# Side-chain swaps in a minibinder against a putative pre-16S rRNA nuclease

The target is a putative pre-16S rRNA nuclease from Pseudomonadota.

Target sequence: MPDTPDAMDVPAACQTFLAFDFGLKRTGVASGNRLTRTATPQATIAAEGDARFAKLAERIKEWQPDALVVGVPFHPDGAPHENTLRAQKFARRLRGRHGLPVYEVDERYSTTEAHALGAKDADAASACIILEQFLRSLP

Starting binder: SLQRNKTLAMMYVLFLEARMAKSPRPSERTKRIYRKLKEFLEHAKHSGDREGLRREFEEAQRELAGLVEDLRRQ

Modelled complex:
């Protein structure tokens, strides 16, 4: 398995998830569950700063997920870049604000087929790829 | 919680709808599980019987788990 932070340690009680494809101005969103291991695109959050986190809080209240998932991009050789650090910071802020487990997914092992899934929004499609990768890694 | 189970049921319904759309003749098992989940969502709008709703959801969830497991073996 790629170095996904402790997917093998995800408690069985964690059954529902929201996943995020973090960008500076747009955050792609997907919802999914462990039983069917499928992800569904949700409306992209087009907001920054405190407004972004307010909208995230609304989504978390709506979906009541057991845990959150954040995609983390790297250079192909595994070296971090600025967007790596931004995604990791985003994940840390989510942990601090909501008290939910937050799992990070290495996007190098995601497919590019999300755009072919019929999703209208590339950010939401990318969030689905992230979440399905995470779900595939679960026991 | 009831809200969590409603969220799961909605996700399960979407999964089953996608599968039925790909099949010209969905199995009776698939259709039955779909109906149970839809009925749960409808009952959840009106019923105050939280324990009955929980049992109803859990039964449908168990049946779906069996279906999903069987699909993986194909």
């Amino acid at each position: 398995m790629p170095d996904t932070p402790d997917a093998m340690d995800v408690p069985a009680a964690c059954q529902t998830f929201l996943a995020f494809d973090f960008g500076l101005k747009r955050t792609g969103v997907a919802s999914g569950n462990r039983l069917t291991r499928t992800a569904t695109p949700q409306a992209t959050i087009a907001a920054e700063g405190d407004a972004r986190f307010a909208k995230l809080a609304e989504r978390i209240k709506e979906w009541q997920p057991d845990a959150l998932v954040v995609g983390v991009p790297f250079h192909p050789d595994g070296a971090p870049h600025e967007n790596t650090l931004r995604a990791q910071k985003f994940a840390r802020r989510l942990r601090g604000r909501h008290g939910l487990p937050v799992y990070e997914v290495d996007e190098r092992y995601s497919t590019t087929e999300a755009h072919a899934l019929g999703a209208k929004d590339a950010d939401a499609a990318s969030a689905c790829i992230i979440l399905e990768q995470f779900l595939r890694s679960l026991p | 919680s009831l809200q969590r189970n409603k969220t799961l049921a909605m996700m399960y319904v979407l999964f089953l709808e996608a599968r039925m759309a790909k099949s010209p003749r969905p199995s009776e098992r698939t259709k039955r599980i779909y109906r149970k989940l839809k009925e749960f969502l409808e009952h959840a709008k009106h019923s105050g019987d939280r324990e009955g709703l929980r049992r109803e959801f859990e039964e449908a969830q168990r049946e779906l788990a069996g279906l999903v497991e069987d699909l993986r073996r194909q």

Every structure and effect described here comes from computation, and none has been measured in an experiment.

Round 1. We begin with S1H, in the loop at the binder's N-terminus, and the predicted effect is neutral. Neither serine nor histidine keeps a lasting contact with the target, so the new ring apparently has little to work with. Nearby, binder Q3 stops resting against target Q64, at no evident cost. The starting design remains the baseline, the best design so far and the one on which the next swap is made.

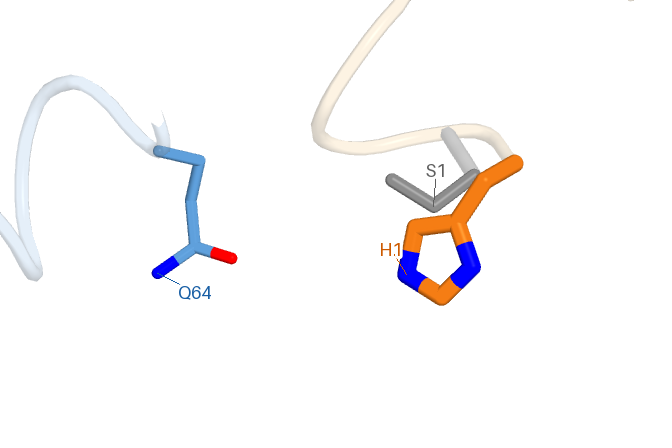
S1H is shown with target Q64, with the old side chain in gray, the new one in orange and the target in blue. Dashes in these pictures mark polar contacts in a single prediction; some don't hold up in repeat predictions, and the text doesn't count them.

Round 2. F15L, in the binder's first helix, has a strongly negative predicted effect. Leucine lies against target T36 and T38 just as phenylalanine does, and binder L14 even picks up a contact with target W63. The contacts alone don't explain the drop, though a flat ring may fit these threonines better than a branched side chain. We keep F15.

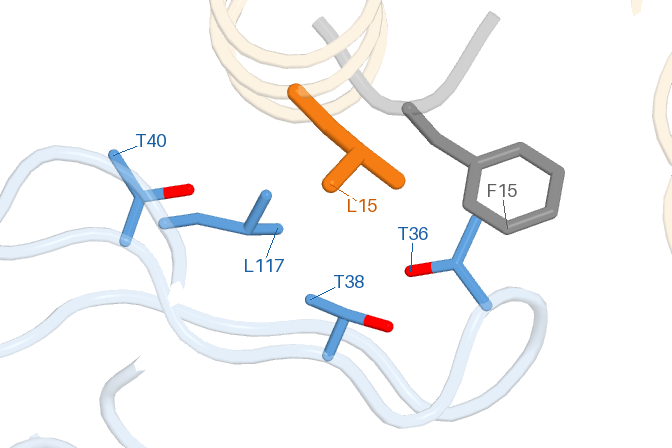
F15L is shown with target T36, T38, T40 and L117.

Round 3. Moving to the binder's third helix, we try L64K, and the predicted effect is strongly negative. The original leucine sits against L35, a hydrophobic residue in a target loop. With lysine, the binder can no longer be placed reliably on the target, so there are no new contacts to read. A charged group is plausibly a poor partner for that greasy side chain, and the swap is dropped.

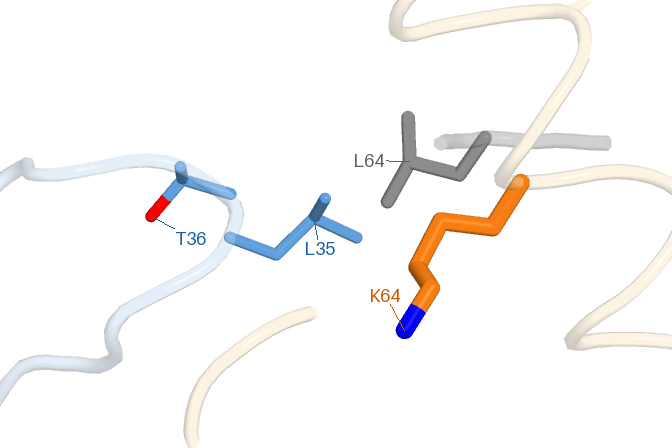
L64K is shown beside target L35 and T36.

Round 4. At the same position, L64A also gives a strongly negative predicted effect. Once more, a complex with binder L64 against target L35 gives way to an uncertain arrangement. Alanine is uncharged, so charge cannot be the whole story. The position seems to need enough nonpolar bulk to cover its partner, and the baseline keeps its leucine.

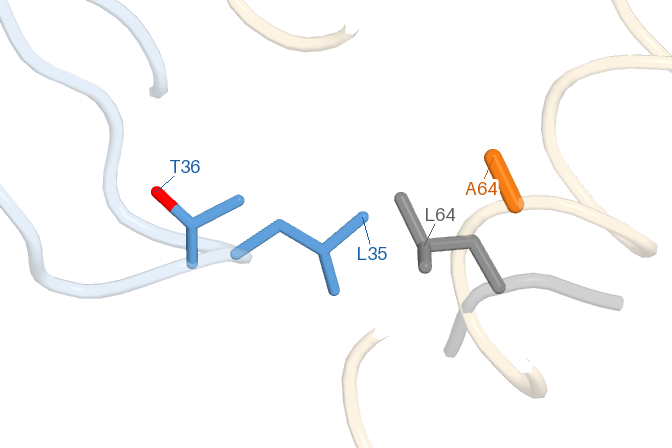
L64A is shown beside target L35 and T36.

Round 5. Back on the first helix, the swap is L8Y, and its predicted effect is strongly negative. Leucine here leans on target T16. Tyrosine keeps that contact, reaches target Q15 and forms a hydrogen bond to target D66. Elsewhere, binder M10 meets target W63 and binder L14 meets target T40, while binder M11 loses target N33. The ring may be too large to let the helix sit as before, so added contacts need not mean a better fit. L8 stays.

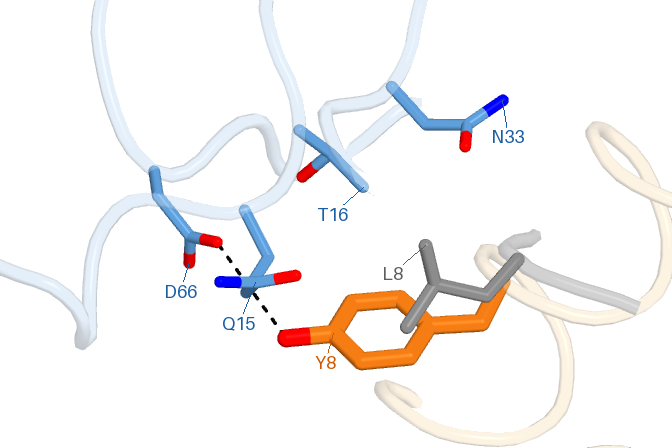
L8Y is shown among target Q15, T16, N33 and D66.

Round 6. For V68A, in the third helix, the predicted effect is negative. Valine only grazes target L35, and so does alanine. Binder A65 now settles against that leucine, while binder Q3 loses target Q64. These changes suggest that trimming even a peripheral side chain can alter how the binder sits, though they give no firm explanation. We keep the valine.

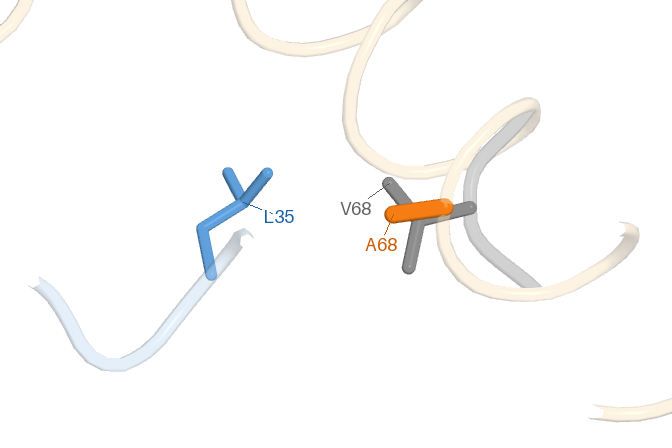
V68A is shown next to target L35.

Round 7. R72D reverses a charge near the end of the third helix, and the predicted effect is neutral. The arginine lies close to target R37, another positive charge, whereas the aspartate makes no lasting contact with the target. Binder M10 and L14 gain contacts with target W63 and T40, respectively. Removing a repulsion sounds helpful, but no salt bridge takes its place, and the repulsion may be mild to begin with. The baseline is unchanged.

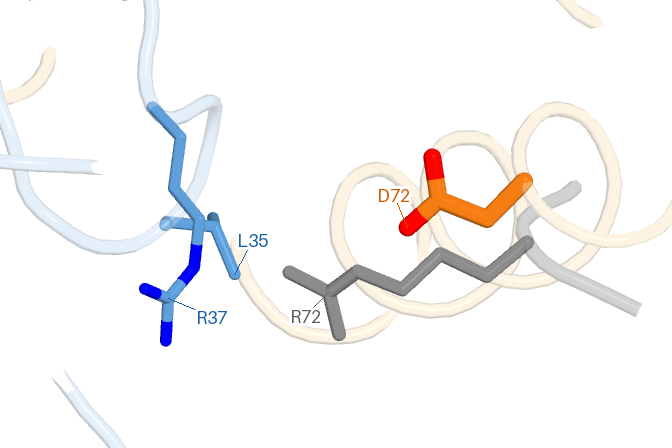
R72D is shown with target L35 and R37.

Round 8. Next is A18Q, in the first helix, and the predicted effect is positive. Alanine has no stable partner on the target, while the longer glutamine just reaches the loop residues A39 and T40. Other contacts appear along the helix: binder T7 with target T16, binder M10 with target W63, and binder L14 with target T40. The latter two also appear in rounds 5 and 7 without a net benefit, so they are unlikely to be the whole explanation. Glutamine's amide may suit the loop's backbone and threonine hydroxyl. A18Q joins the baseline.

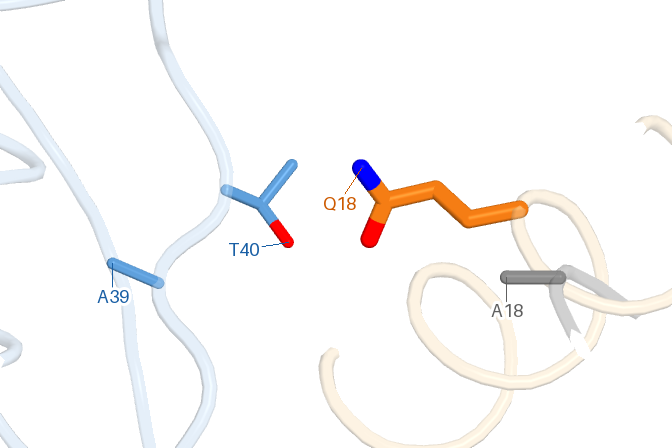
A18Q is shown with target A39 and T40.

Round 9. On this new baseline, L64R has a strongly negative predicted effect. Where leucine rests against target L35, arginine leaves the complex without a trustworthy structure. Together with lysine and alanine, this suggests that length cannot stand in for a bulky hydrophobic side chain. L64 is retained.

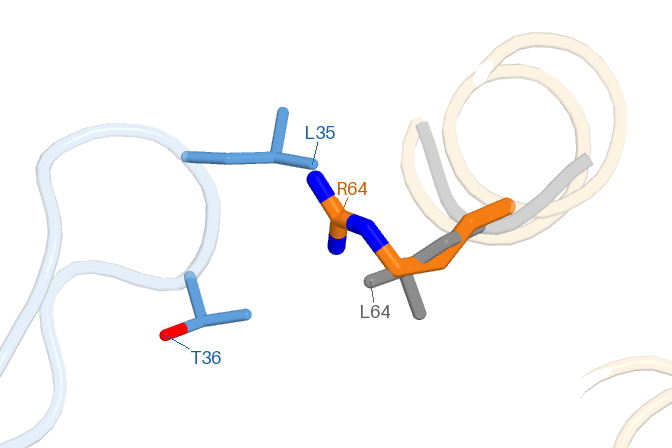
L64R, laid onto the earlier design's pose, is shown with target L35 and T36.

Round 10. With F15E, the predicted effect is neutral. Phenylalanine covers target T36 and T38, while glutamate touches only T36 and forms a hydrogen bond to it. Binder L8 gains target N33 and binder Y12 gains target T36. In exchange, binder M11 loses target N33, and binder R72 loses a hydrogen bond that it makes in the baseline to the backbone of target L35. Threonine offers both a methyl and a hydroxyl group, so a polar bond may make up for the missing ring. With no net gain, F15 stays.

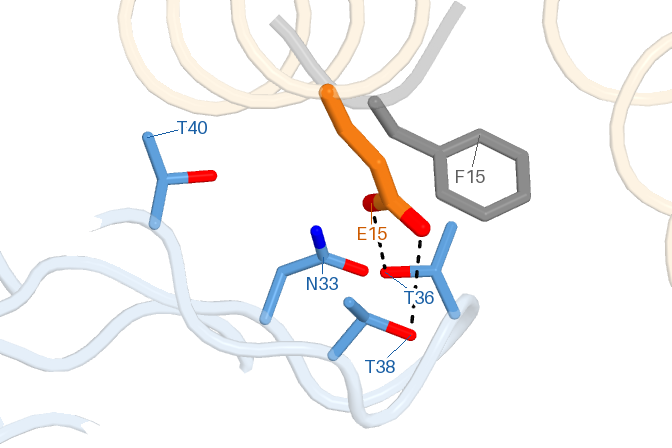
F15E is shown with target N33, T36, T38 and T40.

Round 11. We return to F15L, now with Q18 in the binder, and the predicted effect is again strongly negative. Leucine retains phenylalanine's partners, target T36 and T38, and binder Y12 adds a contact with T36, so the contacts still show no obvious loss. One reading is that leucine offers neither the flat face of a ring nor the hydrogen bonding of glutamate. The swap is not carried forward.

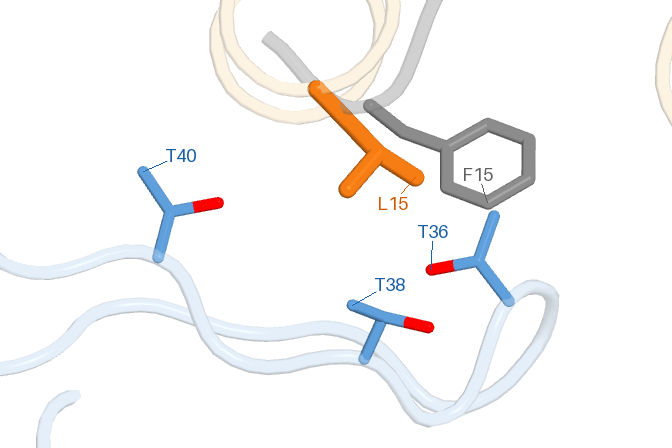
F15L is shown with target T36, T38 and T40.

Round 12. The swap is M10R, in the first helix, and the predicted effect comes out positive. Methionine lies against W63, in a target helix. Arginine preserves that contact and adds a hydrogen bond to the backbone of target E62, with no contacts changing elsewhere. It probably suits this spot because its long side chain can lie along the tryptophan while its tip donates a hydrogen bond. Although E62 is acidic, the modelled link is to its main chain and is not a salt bridge. The baseline now carries A18Q and M10R.

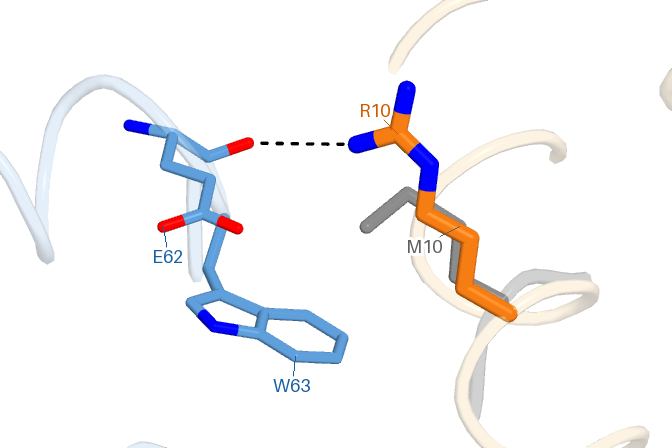
M10R is shown with target E62 and W63.

Round 13. F15G removes the side chain altogether, and its predicted effect is negative. In place of a ring against target T36 and T38, glycine merely brushes T38 and T40. Binder Q18 gains a hydrogen bond to the backbone of target A39 and binder L64 reaches target T36, while binder R72 loses its bond to the backbone of target L35. The gains apparently don't cover the losses, and glycine's flexibility may also weaken the helix. The baseline stands.

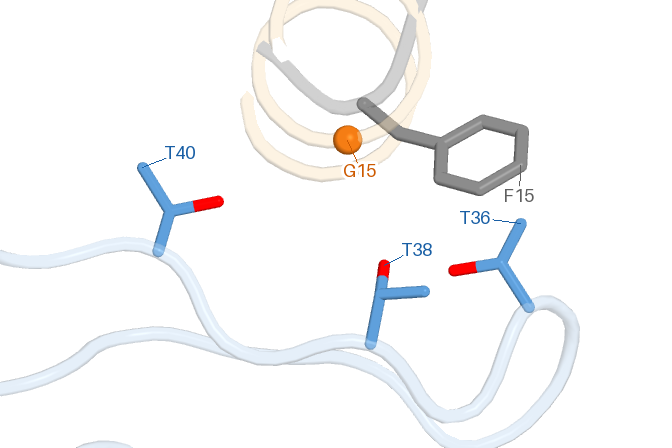
F15G is shown with target T36, T38 and T40.

Round 14. Made on the baseline with both Q18 and R10, F15L has a negative predicted effect, though less severe than before. Leucine once more touches the same two target threonines as phenylalanine. This time the losses show up elsewhere: binder M11 leaves target N33, binder V68 leaves target T36, and binder Q18 loses the hydrogen bond it now makes to target T40. The shape of this side chain may influence how the rest of the interface settles. We keep phenylalanine.

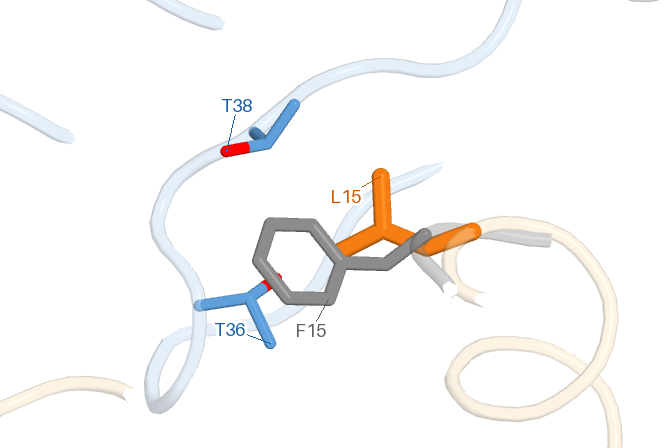
F15L is shown with target T36 and T38.

Round 15. For F15H, the predicted effect is neutral. Histidine lies against target T36 and T38, as phenylalanine does, and adds a hydrogen bond to T38. Binder R72, meanwhile, loses its bond to the backbone of target L35. This fits the idea that the threonines accept a flat ring or a hydrogen-bonding partner, although offering both brings no further gain here. The baseline keeps F15.

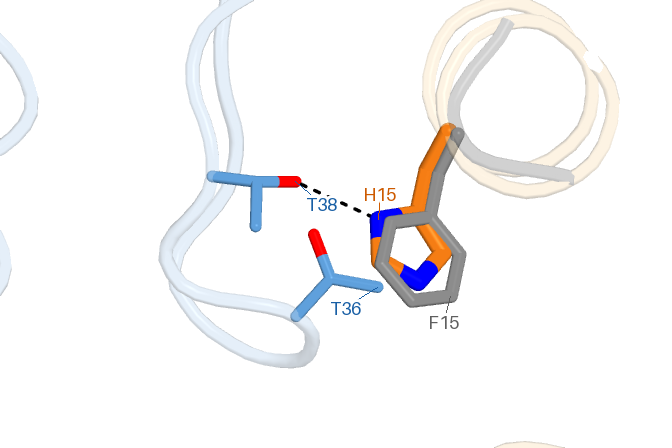
F15H is shown with target T36 and T38.

Round 16. L8I exchanges leucine for its isomer in the first helix, and the predicted effect is negative. Both side chains touch target T16. With isoleucine, however, the neighbouring binder T7 loses its contact with T16 and its hydrogen bond to the backbone of target W63, and binder Q3 comes away from target Q64. Branching closer to the backbone may nudge this end of the helix. Taken with tyrosine, the result suggests a position sensitive to shape, and L8 stays.

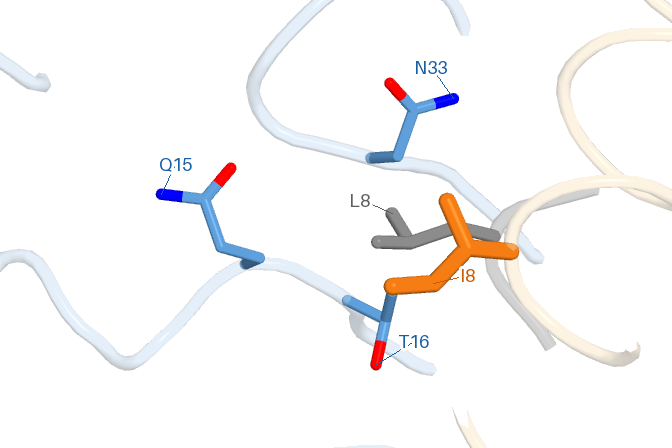
L8I is shown with target Q15, T16 and N33.

The best design overall is the starting binder with A18Q and M10R. Relative to the start, their combined predicted effect is strongly positive, and the interface is modelled with confidence.

Final binder: SLQRNKTLARMYVLFLEQRMAKSPRPSERTKRIYRKLKEFLEHAKHSGDREGLRREFEEAQRELAGLVEDLRRQ

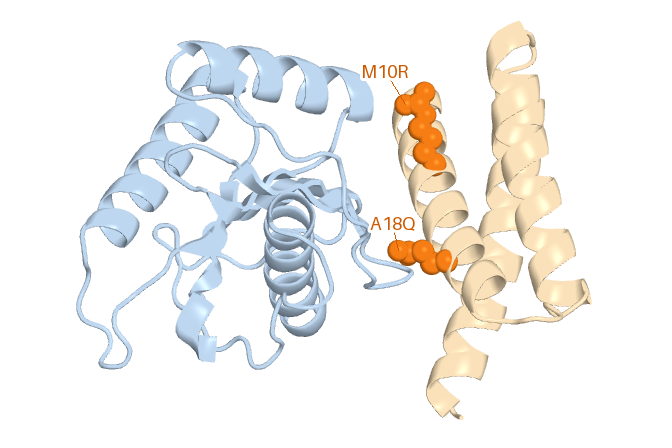
The whole final complex is shown with the target in pale blue, the binder in pale orange and the side chains changed by M10R and A18Q as orange spheres.

So what does this target want from a binder? The predictions favor an interface carried mostly by the first helix. In its middle, binder M11 touches target T16, G32, N33 and W63, binder Y12 meets target N33 and L35, and binder L14 meets target T40 and W63. Toward the N-terminus, binder R4 forms a salt bridge with target D66, and binder T7 bonds to the backbone of target W63. These positions are never swapped, so their roles rest on the modelled structure alone.

Among the binder positions tested, the predictions favor leucine at 8 against target T16, leucine at 64 against target L35, and valine over alanine at 68. At 15 they favor phenylalanine against target T36 and T38, with histidine or glutamate doing about as well. The gains come from longer polar side chains: arginine at 10, which keeps target W63 while bonding to the backbone of E62, and glutamine at 18, which bonds to target T40 in the final design. The swaps tried at 1 and 72 make little difference. The predictions argue against a positively charged or very small residue at 64, tyrosine or isoleucine at 8, and leucine or glycine at 15. On this surface, even an exchange of one hydrophobic side chain for another can carry a large predicted cost.